# An Antibody Fv on a Bacterial DJ-1/PfpI Family Protein: A Case Study in Side-Chain Choice

The target is a DJ-1/PfpI family protein from Streptomyces, shown here as a sequence that may be only one domain of it. The binder is an antibody Fv, one heavy and one light variable domain. Structures and outcomes alike are computed: each pose and each verdict on binding is a model's prediction, not a measurement.

Target: MAQRTVLLILFDGVQSLDVTGPLEVFAGAELQAPGSYGIRTASLDGAPVRTSSGLTLAPDTSLAAAPAPHTLLVPRRPGAPGARPPP

Starting design: VH: EVQLVESGAEVKKPGSSVKVSCMASGGSIAYYPISWVRQAPGQGLEWMGGIIPEDDKTNYAQKFQGRVTITADASTSTVYMELSSLRSEDTAVYYCARLFEIIYDGETTYLPFVWGQGTTVTVSS VL: QSALTQPASLSGSPGQSITISCSGSSSDFGGYDYVSWYQQHPGKAPKLIIYDEPWLLSGVSDRLSGSKSGTTASLTISGLQAEDEADYYCSSGGSDGGEVFGGGTKLTVL

Backbone model:
């Protein structure tokens, strides 16, 4: 029933703050205006992932099973290639 | 799962107008930007314009400004693209596409993700 | 109209790697815009296959990768297969809500 859906991508090595920060932002928005956002998490195959700090996070769904979201939120991977600087 | 279904093929005379519909099934279009992209035979993809159905805000490519009108009907989950003053050069496949928002490392972009099957419009005398 | 320049055609043999380039002006790739790539088989709608990094919509294929450096973006397909034969388009989204597409590259697998 949410007006805007957010799918947050989880992967092995994700930094937990890059997950929890956005989650708190959208949870806060939903608290202020119920029904505004539907946030879910997904990993590629739906399996739990291990954060870079050692937490285990269980996603809501696999990427393949997730409905097309309004917003796809992708945390930056640690050690992203240096050959791709911001323009 | 959302699918976009476009209206059927059209054959038009030069100088006339065409109105192509794009209906969402399995979901609503109210909160998603919709773009129209065309492709002339043997040619590449060309963005024509888009609409944010929630507030009816439109944006048109300069090439089509004044000839294209994009509208939405949220009650039927349908977006329309009307192209007027048709010429033979307007012969193309017309696609609607639903965009989604991608936020990557704090950067936001919009990408066409779900595409309609395309509507062939042929303009011939 | 913005000019994202792609080679008109490229060819490769099964098993090889091929790289499709997409060159723009600094105004096309200035700021922090990310480049996307679309695959289009004959008679089909375009399909978003990759968003730069990480891989967003390619499903399970790790044969595709994208990169961007300066005003050039690249799509690399390793382990070329017959089903990779298609037209490929790069795109950049502008802050004005417009889409900018490259001219397209016809990839032939020989």
């Amino acid at each position: 029933m949410a007006q805007r859906t957010v799918l947050l991508i989880l992967f092995d090595g994700v930094q937990s703050l890059d997950v929890t920060g956005p989650l708190e932002v959208f949870a806060g928005a939903e608290l202020q205006a119920p029904g505004s956002y539907g946030i879910r998490t997904a990993s590629l195959d739906g399996a739990p992932v291990r954060t870079s700090s050692g937490l285990t996070l269980a996603p809501d769904t696999s990427l393949a099973a997730a409905p097309a979201p309004h917003t796809l939120l992708v945390p930056r991977r640690p050690g992203a290639p240096g050959a791709r600087p911001p323009p | 799962e959302v699918q976009l279904v476009e209206s059927g093929a059209e054959v038009k005379k030069p100088g006339s107008s065409v109105k192509v519909s794009c209906m969402a099934s399995g979901g609503s279009i109210a909160y998603y930007p919709i773009s129209w992209v065309r492709q002339a035979p043997g040619q590449g993809l060309e963005w024509m314009g888009g609409i944010i159905p929630e507030d009816d805000k439109t944006n048109y490519a300069q090439k089509f400004q004044g000839r294209v009108t994009i509208t939405a009907d949220a009650s039927t989950s349908t977006v329309y693209m009307e192209l007027s003053s048709l010429r033979s050069e307007d012969t193309a496949v017309y696609y609607c596409a639903r965009l989604f928002e991608i936020i990557y490392d704090g950067e936001t972009t919009y990408l066409p993700f779900v595409w309609g099957q395309g509507t062939t419009v042929t303009v011939s005398s | 109209q913005s000019a994202l320049t792609q080679p008109a055609s490229l060819s490769g043999s099964p098993g090889q790697s091929i790289t499709i380039s997409c060159s723009g002006s600094s105004s096309d790739f200035g700021g922090y815009d990310y480049v996307s790539w679309y695959q289009q088989h004959p008679g089909k709608a375009p399909k978003l296959i990759i968003y730069d990094e990480p891989w967003l919509l390619s499903g399970v294929s790790d044969r595709l990768s994208g990169s961007k450096s300066g005003t050039t973006a690249s799509l690399t397909i390793s382990g070329l297969q017959a089903e990779d034969e298609a037209d490929y388009y790069c795109s950049s989204g502008g802050s004005d809500g417009g889409e900018v597409f490259g001219g397209g590259t016809k990839l032939t697998v020989l």

Binder residues carry the prefix H: or L: for their chain, and residues without a prefix belong to the target. Numbering is sequential along each chain, not an antibody scheme.

The starting design sits mainly on its heavy chain. The third heavy loop (CDR-H3) lies along the target strand Thr71 to Val74. There H:Glu101 and H:Ile103 pair backbone to backbone with His70, Leu72 and Val74, while H:Phe100 and H:Ile102 rest against Leu72. Around this core, acidic side chains meet target arginines: H:Glu54 with Arg4, H:Asp105 with Arg76, and L:Asp52 with Arg84. H:Tyr32 covers His70, and H:Phe113 covers Ala68. This design is the first incumbent. Each trial edits the incumbent of the moment, and an edit is carried forward only if the predicted binding improves.

## 1. L:Tyr32Phe + L:Pro54Leu

Under L:Tyr32Phe + L:Pro54Leu, binding to the target is predicted to be far better, and both edits are carried forward. In the starting pose L:Tyr32, in CDR-L1, only grazes Pro87, and L:Pro54, in CDR-L2, only grazes Arg77. Neither replacement makes a steady contact of its own. The binder does settle into a shifted pose, but the local contacts do not explain so large a gain. Both edits make the light chain slightly more nonpolar, one by removing a hydroxyl and the other by replacing a rigid proline with leucine. Since they arrive together, neither can be given the credit.

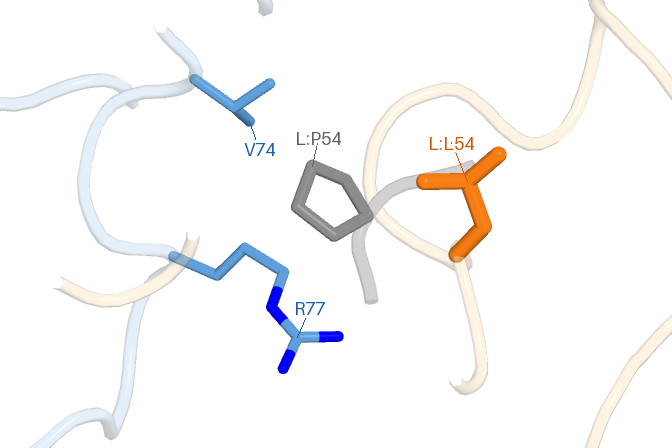
Close-up of L:Pro54Leu, with the old side chain gray, the new one orange, and the target's Val74 and Arg77 blue. Dashes in these pictures mark polar contacts in a single prediction; the text follows the consensus of the predictions, so the two can differ.

## 2. H:Tyr31Asn

H:Tyr31Asn is predicted to be neutral for binding, so the incumbent stays. In the incumbent, H:Tyr31 in CDR-H1 hydrogen-bonds to Gln3, lies against Gln3 and Arg4, and uses its backbone to hydrogen-bond to His70. Asparagine keeps only the backbone bond, which does not depend on the side chain. Elsewhere, L:Asp52 gains a salt bridge with Arg77. That new pairing of opposite charges may offset the lost tyrosine contacts, which would fit the level result.

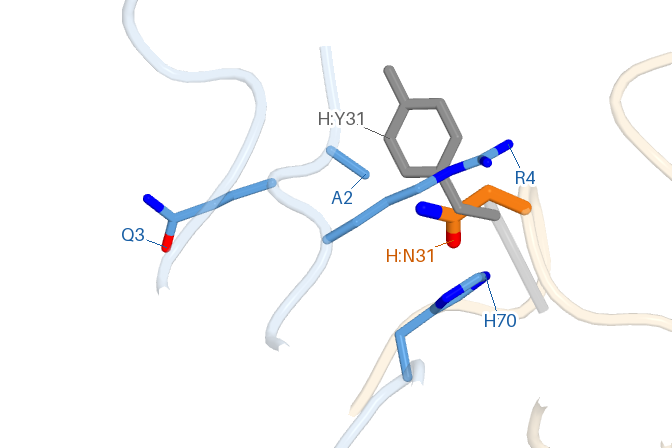
Close-up of H:Tyr31Asn beside the target's Ala2, Gln3, Arg4 and His70.

## 3. H:Glu54Asp + H:Arg98Asn

Variant H:Glu54Asp + H:Arg98Asn is predicted to behave as a compromised binder, and the incumbent stays. H:Glu54, in CDR-H2, forms a salt bridge with Arg4. Aspartate carries the same charge on a shorter side chain, and it makes no steady contact. H:Arg98, in CDR-H3, only grazes Ala68, and asparagine loses even that. The pose shifts: H:Glu101 picks up a salt bridge with Arg4, while H:Tyr31 loses its backbone hydrogen bond to His70. The shorter reach of aspartate is a plausible cause, but the two edits are not separated.

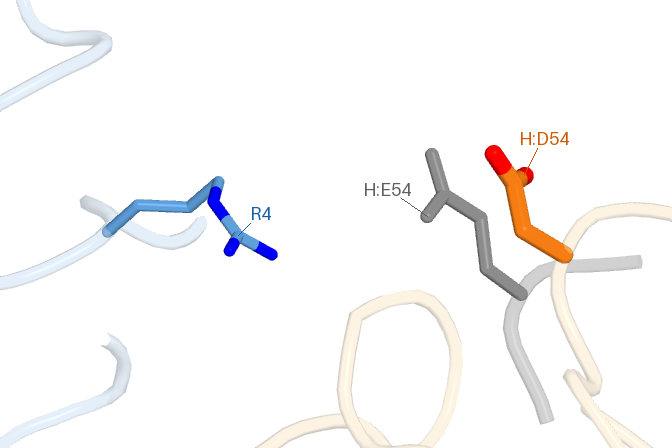
Close-up of H:Glu54Asp beside the target's Arg4.

## 4. H:Tyr32Asn + L:Leu56Arg

With H:Tyr32Asn + L:Leu56Arg introduced, the predicted affinity of the binder for the target falls by a large margin. The incumbent stays. H:Tyr32, in CDR-H1, lays its ring against His70. Asparagine still touches His70 and adds a side-chain hydrogen bond to that residue's backbone, yet it offers a smaller, polar surface in place of an aromatic one. L:Leu56, in CDR-L2, has no steady contact with the target before or after its change to arginine. The pose shifts again. H:Glu101 gains a salt bridge with Arg4 and L:Trp55 comes to rest on Leu72, but H:Tyr31 loses its backbone bond to His70. Losing the aromatic surface may matter here, though the arginine cannot be ruled out.

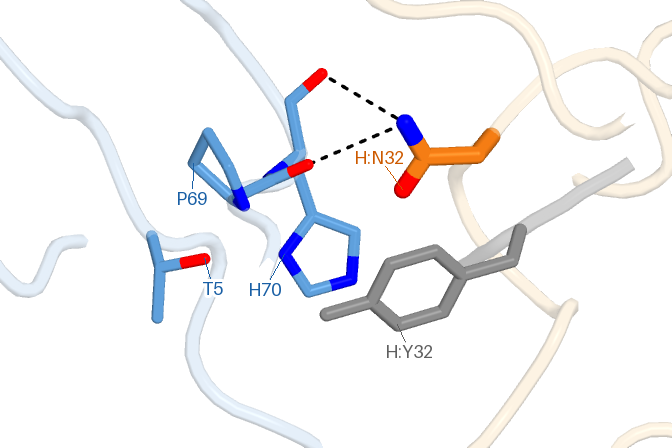
Close-up of H:Tyr32Asn beside the target's Thr5, Pro69 and His70.

## 5. H:Phe100Val

Note re H:Phe100Val: it is predicted to improve affinity for the target, and by a large margin. The edit is carried forward. H:Phe100 sits in CDR-H3 against Pro69 and Leu72, two nonpolar residues. Valine, much smaller but still nonpolar, rests on the same pair, and the neighboring H:Glu101 now also packs against His70. A compact aliphatic side chain seems to suit this spot better than a bulky ring, perhaps because it lets the loop sit more comfortably. The contacts themselves change too little to account for the size of the gain.

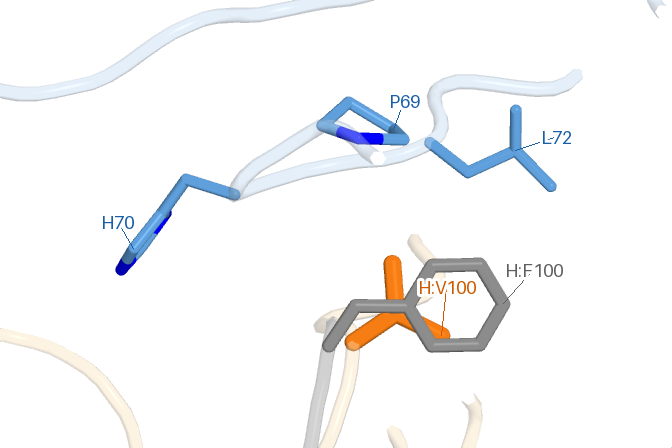
Close-up of H:Phe100Val beside the target's Pro69, His70 and Leu72.

## 6. H:Tyr32Trp + H:Ile103Gly

Under H:Tyr32Trp + H:Ile103Gly, binding to the target is predicted to be far worse, and the incumbent stays. Tryptophan at H:32 still covers His70, as tyrosine does. At H:103, in the middle of CDR-H3, isoleucine packs on Thr71 and Leu73 while its backbone pairs with Leu72 and Val74. Glycine keeps the backbone pairing but has no side chain to pack. The pose shifts: H:Arg98 gains hydrogen bonds to the backbone of Ala68 and Pro69, and H:Tyr31 loses its packing on Gln3 and Arg4 and its backbone bond to His70. The missing nonpolar side chain, along with glycine's added flexibility, is a likely contributor, but the tryptophan changes at the same time.

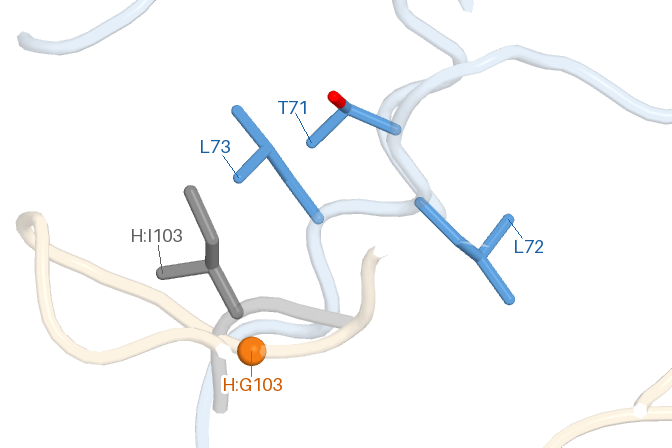
Close-up of H:Ile103Gly beside the target's Thr71, Leu72 and Leu73.

## 7. L:Glu53Tyr + L:Leu54Trp

L:Glu53Tyr + L:Leu54Trp is predicted to be neutral for binding, and the incumbent stays. Both positions lie in CDR-L2. L:Glu53 makes only slight contact with Arg77, whereas L:Leu54, itself a product of the first trial, now packs on Val74 and Arg77. Neither aromatic replacement holds a steady contact. On the heavy chain, H:Arg98 gains a side-chain hydrogen bond to the backbone of Ala68. The level result suggests that this edge of the interface contributes little, or that the new bond makes up for what is lost.

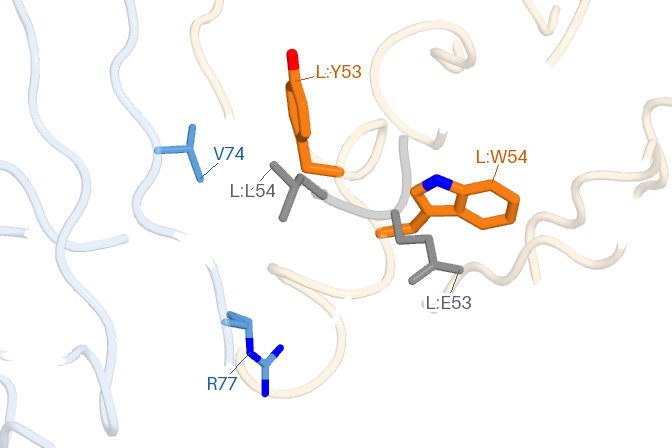
Close-up of L:Glu53Tyr and L:Leu54Trp beside the target's Val74 and Arg77.

## 8. L:Leu57Phe

Variant L:Leu57Phe is predicted to behave as an improved binder, by a plain margin, and the edit is carried forward. L:Leu57, at the end of CDR-L2, packs on Leu72. Phenylalanine packs on the same residue with a larger, aromatic and equally nonpolar side chain. In exchange, H:Ile102 gives up its own contact with Leu72. The broader nonpolar surface may be what favors phenylalanine here.

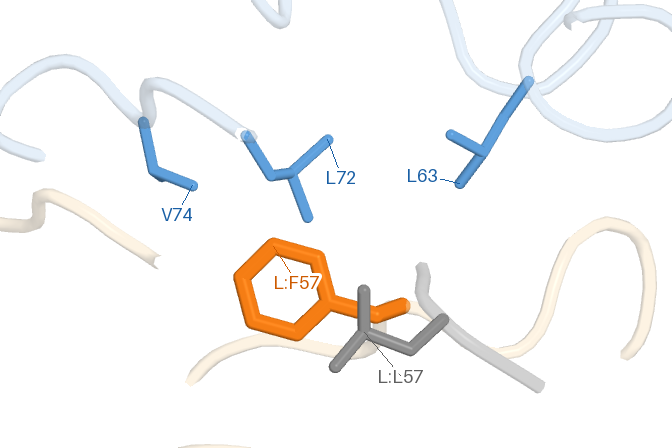
Close-up of L:Leu57Phe beside the target's Leu63, Leu72 and Val74.

## 9. H:Val100Thr

With H:Val100Thr introduced, the predicted affinity of the binder for the target holds steady, and the incumbent stays. H:Val100 packs on Pro69. Threonine, close to valine in size but carrying a hydroxyl, keeps that contact, adds Thr71, and hydrogen-bonds through its side chain to the backbone of Pro69. H:Ile103 also reaches Leu73, and H:Phe113 reaches Pro69. Against this, H:Glu101 no longer packs on His70, nor L:Phe57 on Leu72. The gains and losses plausibly cancel.

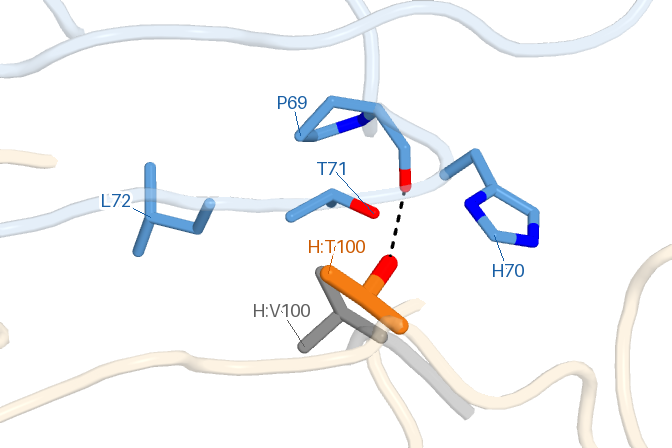
Close-up of H:Val100Thr beside the target's Pro69, His70, Thr71 and Leu72.

## 10. H:Tyr31Arg

Note re H:Tyr31Arg: it is predicted to weaken affinity for the target, and the incumbent stays. Tyrosine here bonds to Gln3, packs on Gln3 and Arg4, and holds His70 through its backbone. Arginine keeps none of these contacts and places a positive charge close to the positive Arg4. H:Val100 gains contact with Leu72 and H:Ile103 with Leu73, evidently not enough to compensate. Repulsion between like charges is the likely reason, and it fits with the neutral asparagine being tolerated at this position.

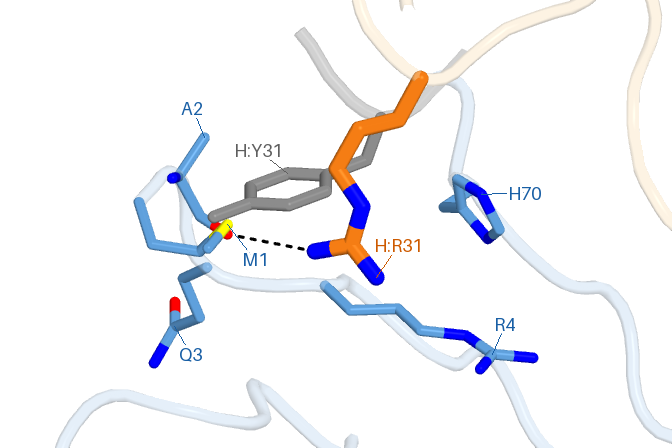
Close-up of H:Tyr31Arg beside the target's Met1, Ala2, Gln3, Arg4 and His70.

## 11. H:Asp105Glu

Under H:Asp105Glu, predicted binding to the target is unaffected, and the incumbent stays. H:Asp105, late in CDR-H3, forms a salt bridge with Arg76. Glutamate, one carbon longer and equally negative, forms it too. At this position the charge appears to matter more than the exact length of the side chain.

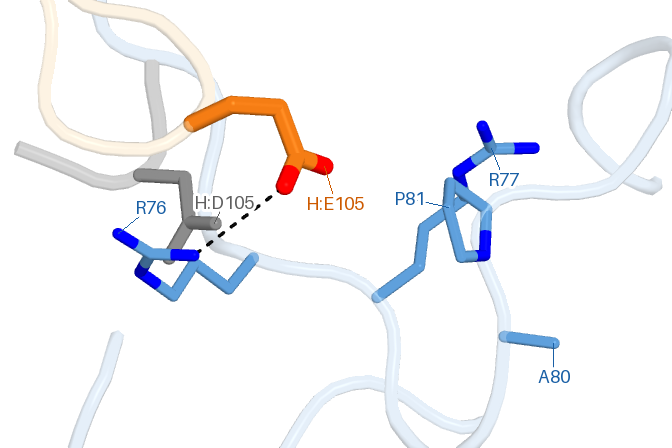
Close-up of H:Asp105Glu beside the target's Arg76, Arg77, Ala80 and Pro81.

## 12. H:Glu101Asn

H:Glu101Asn is predicted to be neutral for binding, and the incumbent stays. H:Glu101 pairs through its backbone with His70 and Leu72, packs on His70 and Thr71, and hydrogen-bonds to Thr71. Asparagine, shorter and uncharged, retains every one of these contacts, and H:Ile103 additionally reaches Leu73. A polar side chain able to hydrogen-bond seems to be enough here, with no need for a negative charge.

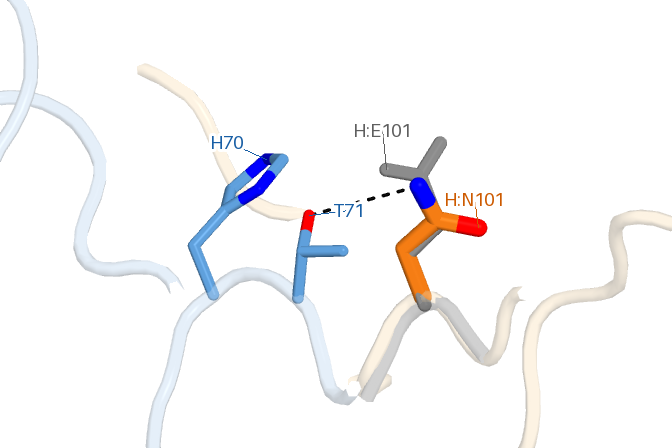
Close-up of H:Glu101Asn beside the target's His70 and Thr71.

## 13. H:Val100Thr + L:Trp55Leu

Variant H:Val100Thr + L:Trp55Leu is predicted to behave as a binder equivalent to the incumbent, which stays. Threonine again hydrogen-bonds to the backbone of Pro69 and packs on Pro69 and Thr71, while the contacts of H:Glu101 with His70 and of L:Phe57 with Leu72 again disappear. L:Trp55, in CDR-L2, merely brushes Arg77, and leucine merely brushes Leu44 and Leu63 instead. As H:Val100Thr is also neutral alone, exchanging one marginal light-chain contact for another appears to cost little.

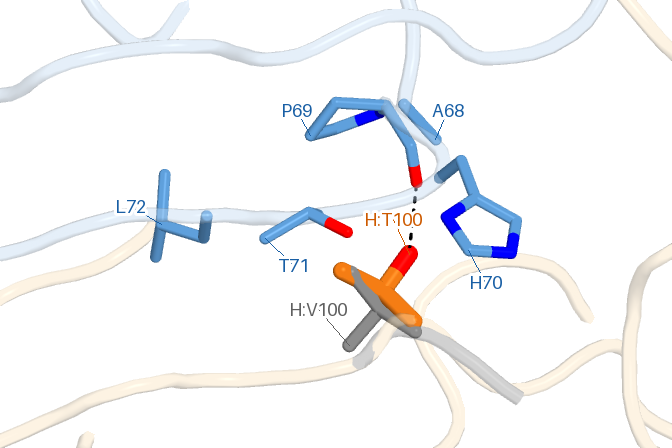
Close-up of H:Val100Thr beside the target's Ala68, Pro69, His70, Thr71 and Leu72.

## 14. L:Asp52Asn + L:Trp55Ile

With L:Asp52Asn + L:Trp55Ile introduced, the predicted affinity of the binder for the target falls, and the incumbent stays. L:Asp52 has no steady contact in the incumbent, and asparagine has none either. L:Trp55 loses its faint touch on Arg77. H:Val100 gains contact with Thr71 and Leu72, and H:Ile102 with Leu72, but H:Tyr31 loses its hydrogen bond to Gln3 and its packing there. Removing a negative charge from a binder that faces several arginines may be unfavorable even without a direct salt bridge. The paired edits leave that unproven.

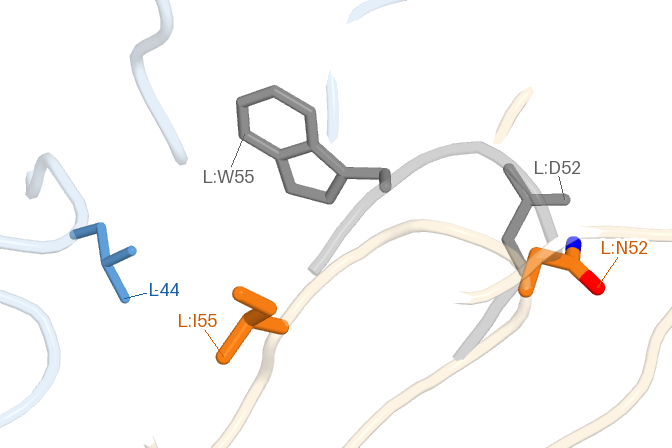
Close-up of L:Trp55Ile and L:Asp52Asn, with the old binder laid onto the new pose, beside the target's Leu44.

## 15. H:Val100Thr + H:Phe113Ala

Note re H:Val100Thr + H:Phe113Ala: it is predicted to leave affinity for the target as is, and the incumbent stays. Threonine once more bonds to the backbone of Pro69 and packs on that residue. H:Phe113, at the end of CDR-H3, packs on Ala68, and alanine is left with only a trace of that contact. H:Glu101 loses His70, while H:Ile102 regains Leu72. Alanine is a small partner for a large ring, so trimming the phenylalanine may sacrifice little.

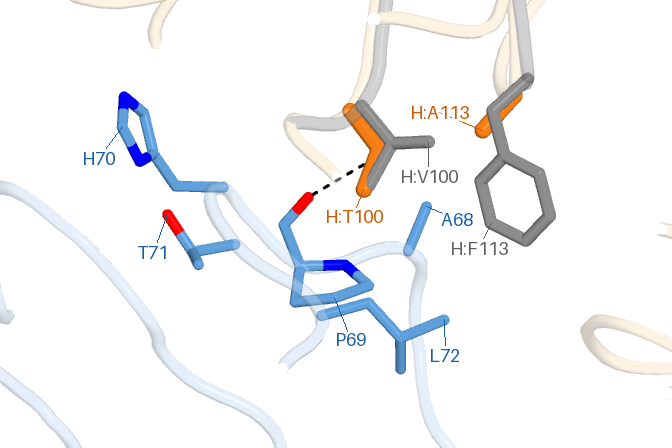
Close-up of H:Val100Thr and H:Phe113Ala beside the target's Ala68, Pro69, His70, Thr71 and Leu72.

## The overall best design

The best design carries L:Tyr32Phe, L:Pro54Leu, H:Phe100Val and L:Leu57Phe, and is predicted to bind far better than the starting design.

Final design: VH: EVQLVESGAEVKKPGSSVKVSCMASGGSIAYYPISWVRQAPGQGLEWMGGIIPEDDKTNYAQKFQGRVTITADASTSTVYMELSSLRSEDTAVYYCARLVEIIYDGETTYLPFVWGQGTTVTVSS VL: QSALTQPASLSGSPGQSITISCSGSSSDFGGFDYVSWYQQHPGKAPKLIIYDELWLFSGVSDRLSGSKSGTTASLTISGLQAEDEADYYCSSGGSDGGEVFGGGTKLTVL

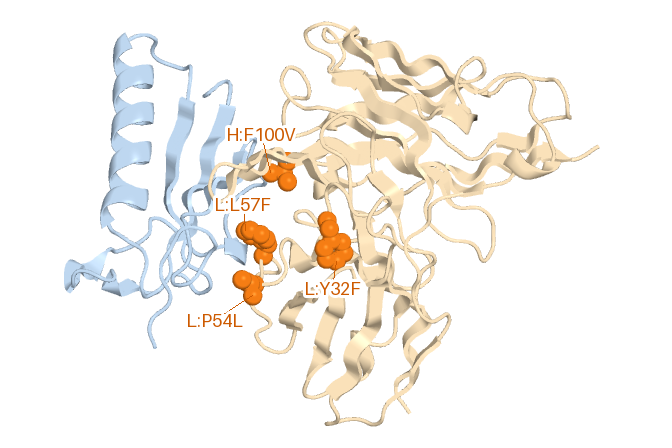
The whole final complex, with the target pale blue, the binder pale orange, and the side chains that differ from the start shown as orange spheres.

## What this target wants from a binder

The predictions favor a binder whose CDR-H3 runs along the strand Thr71 to Val74, with the backbones of H:101 and H:103 pairing with His70, Leu72 and Val74. Position H:103 appears to want a nonpolar side chain, since glycine keeps the pairing yet appears in a far weaker variant, though alongside a second edit. H:100 favors something compact: valine is predicted to be far better than phenylalanine, and threonine matches valine. H:101 accepts glutamate or asparagine.

Around that core, charge matters. The target presents Arg4, Arg76 and Arg77, so acids are the natural partners. Either aspartate or glutamate serves at H:105, while glutamate looks safer than aspartate at H:54, with the doubt that comes from a paired edit. Added positive charge is best avoided at H:31, where arginine weakens predicted binding but asparagine does not. Keeping the acid at L:52 is prudent, though its role is not isolated.

His70 is covered by an aromatic ring at H:32, and tyrosine is the safe choice: asparagine and tryptophan both appear only in much weaker variants, each with another edit. Leu72 favors a large nonpolar partner at L:57, where phenylalanine is predicted to outdo leucine. L:53, L:54 and H:113 seem more forgiving, and are reasonable places to vary when other properties of the antibody need attention.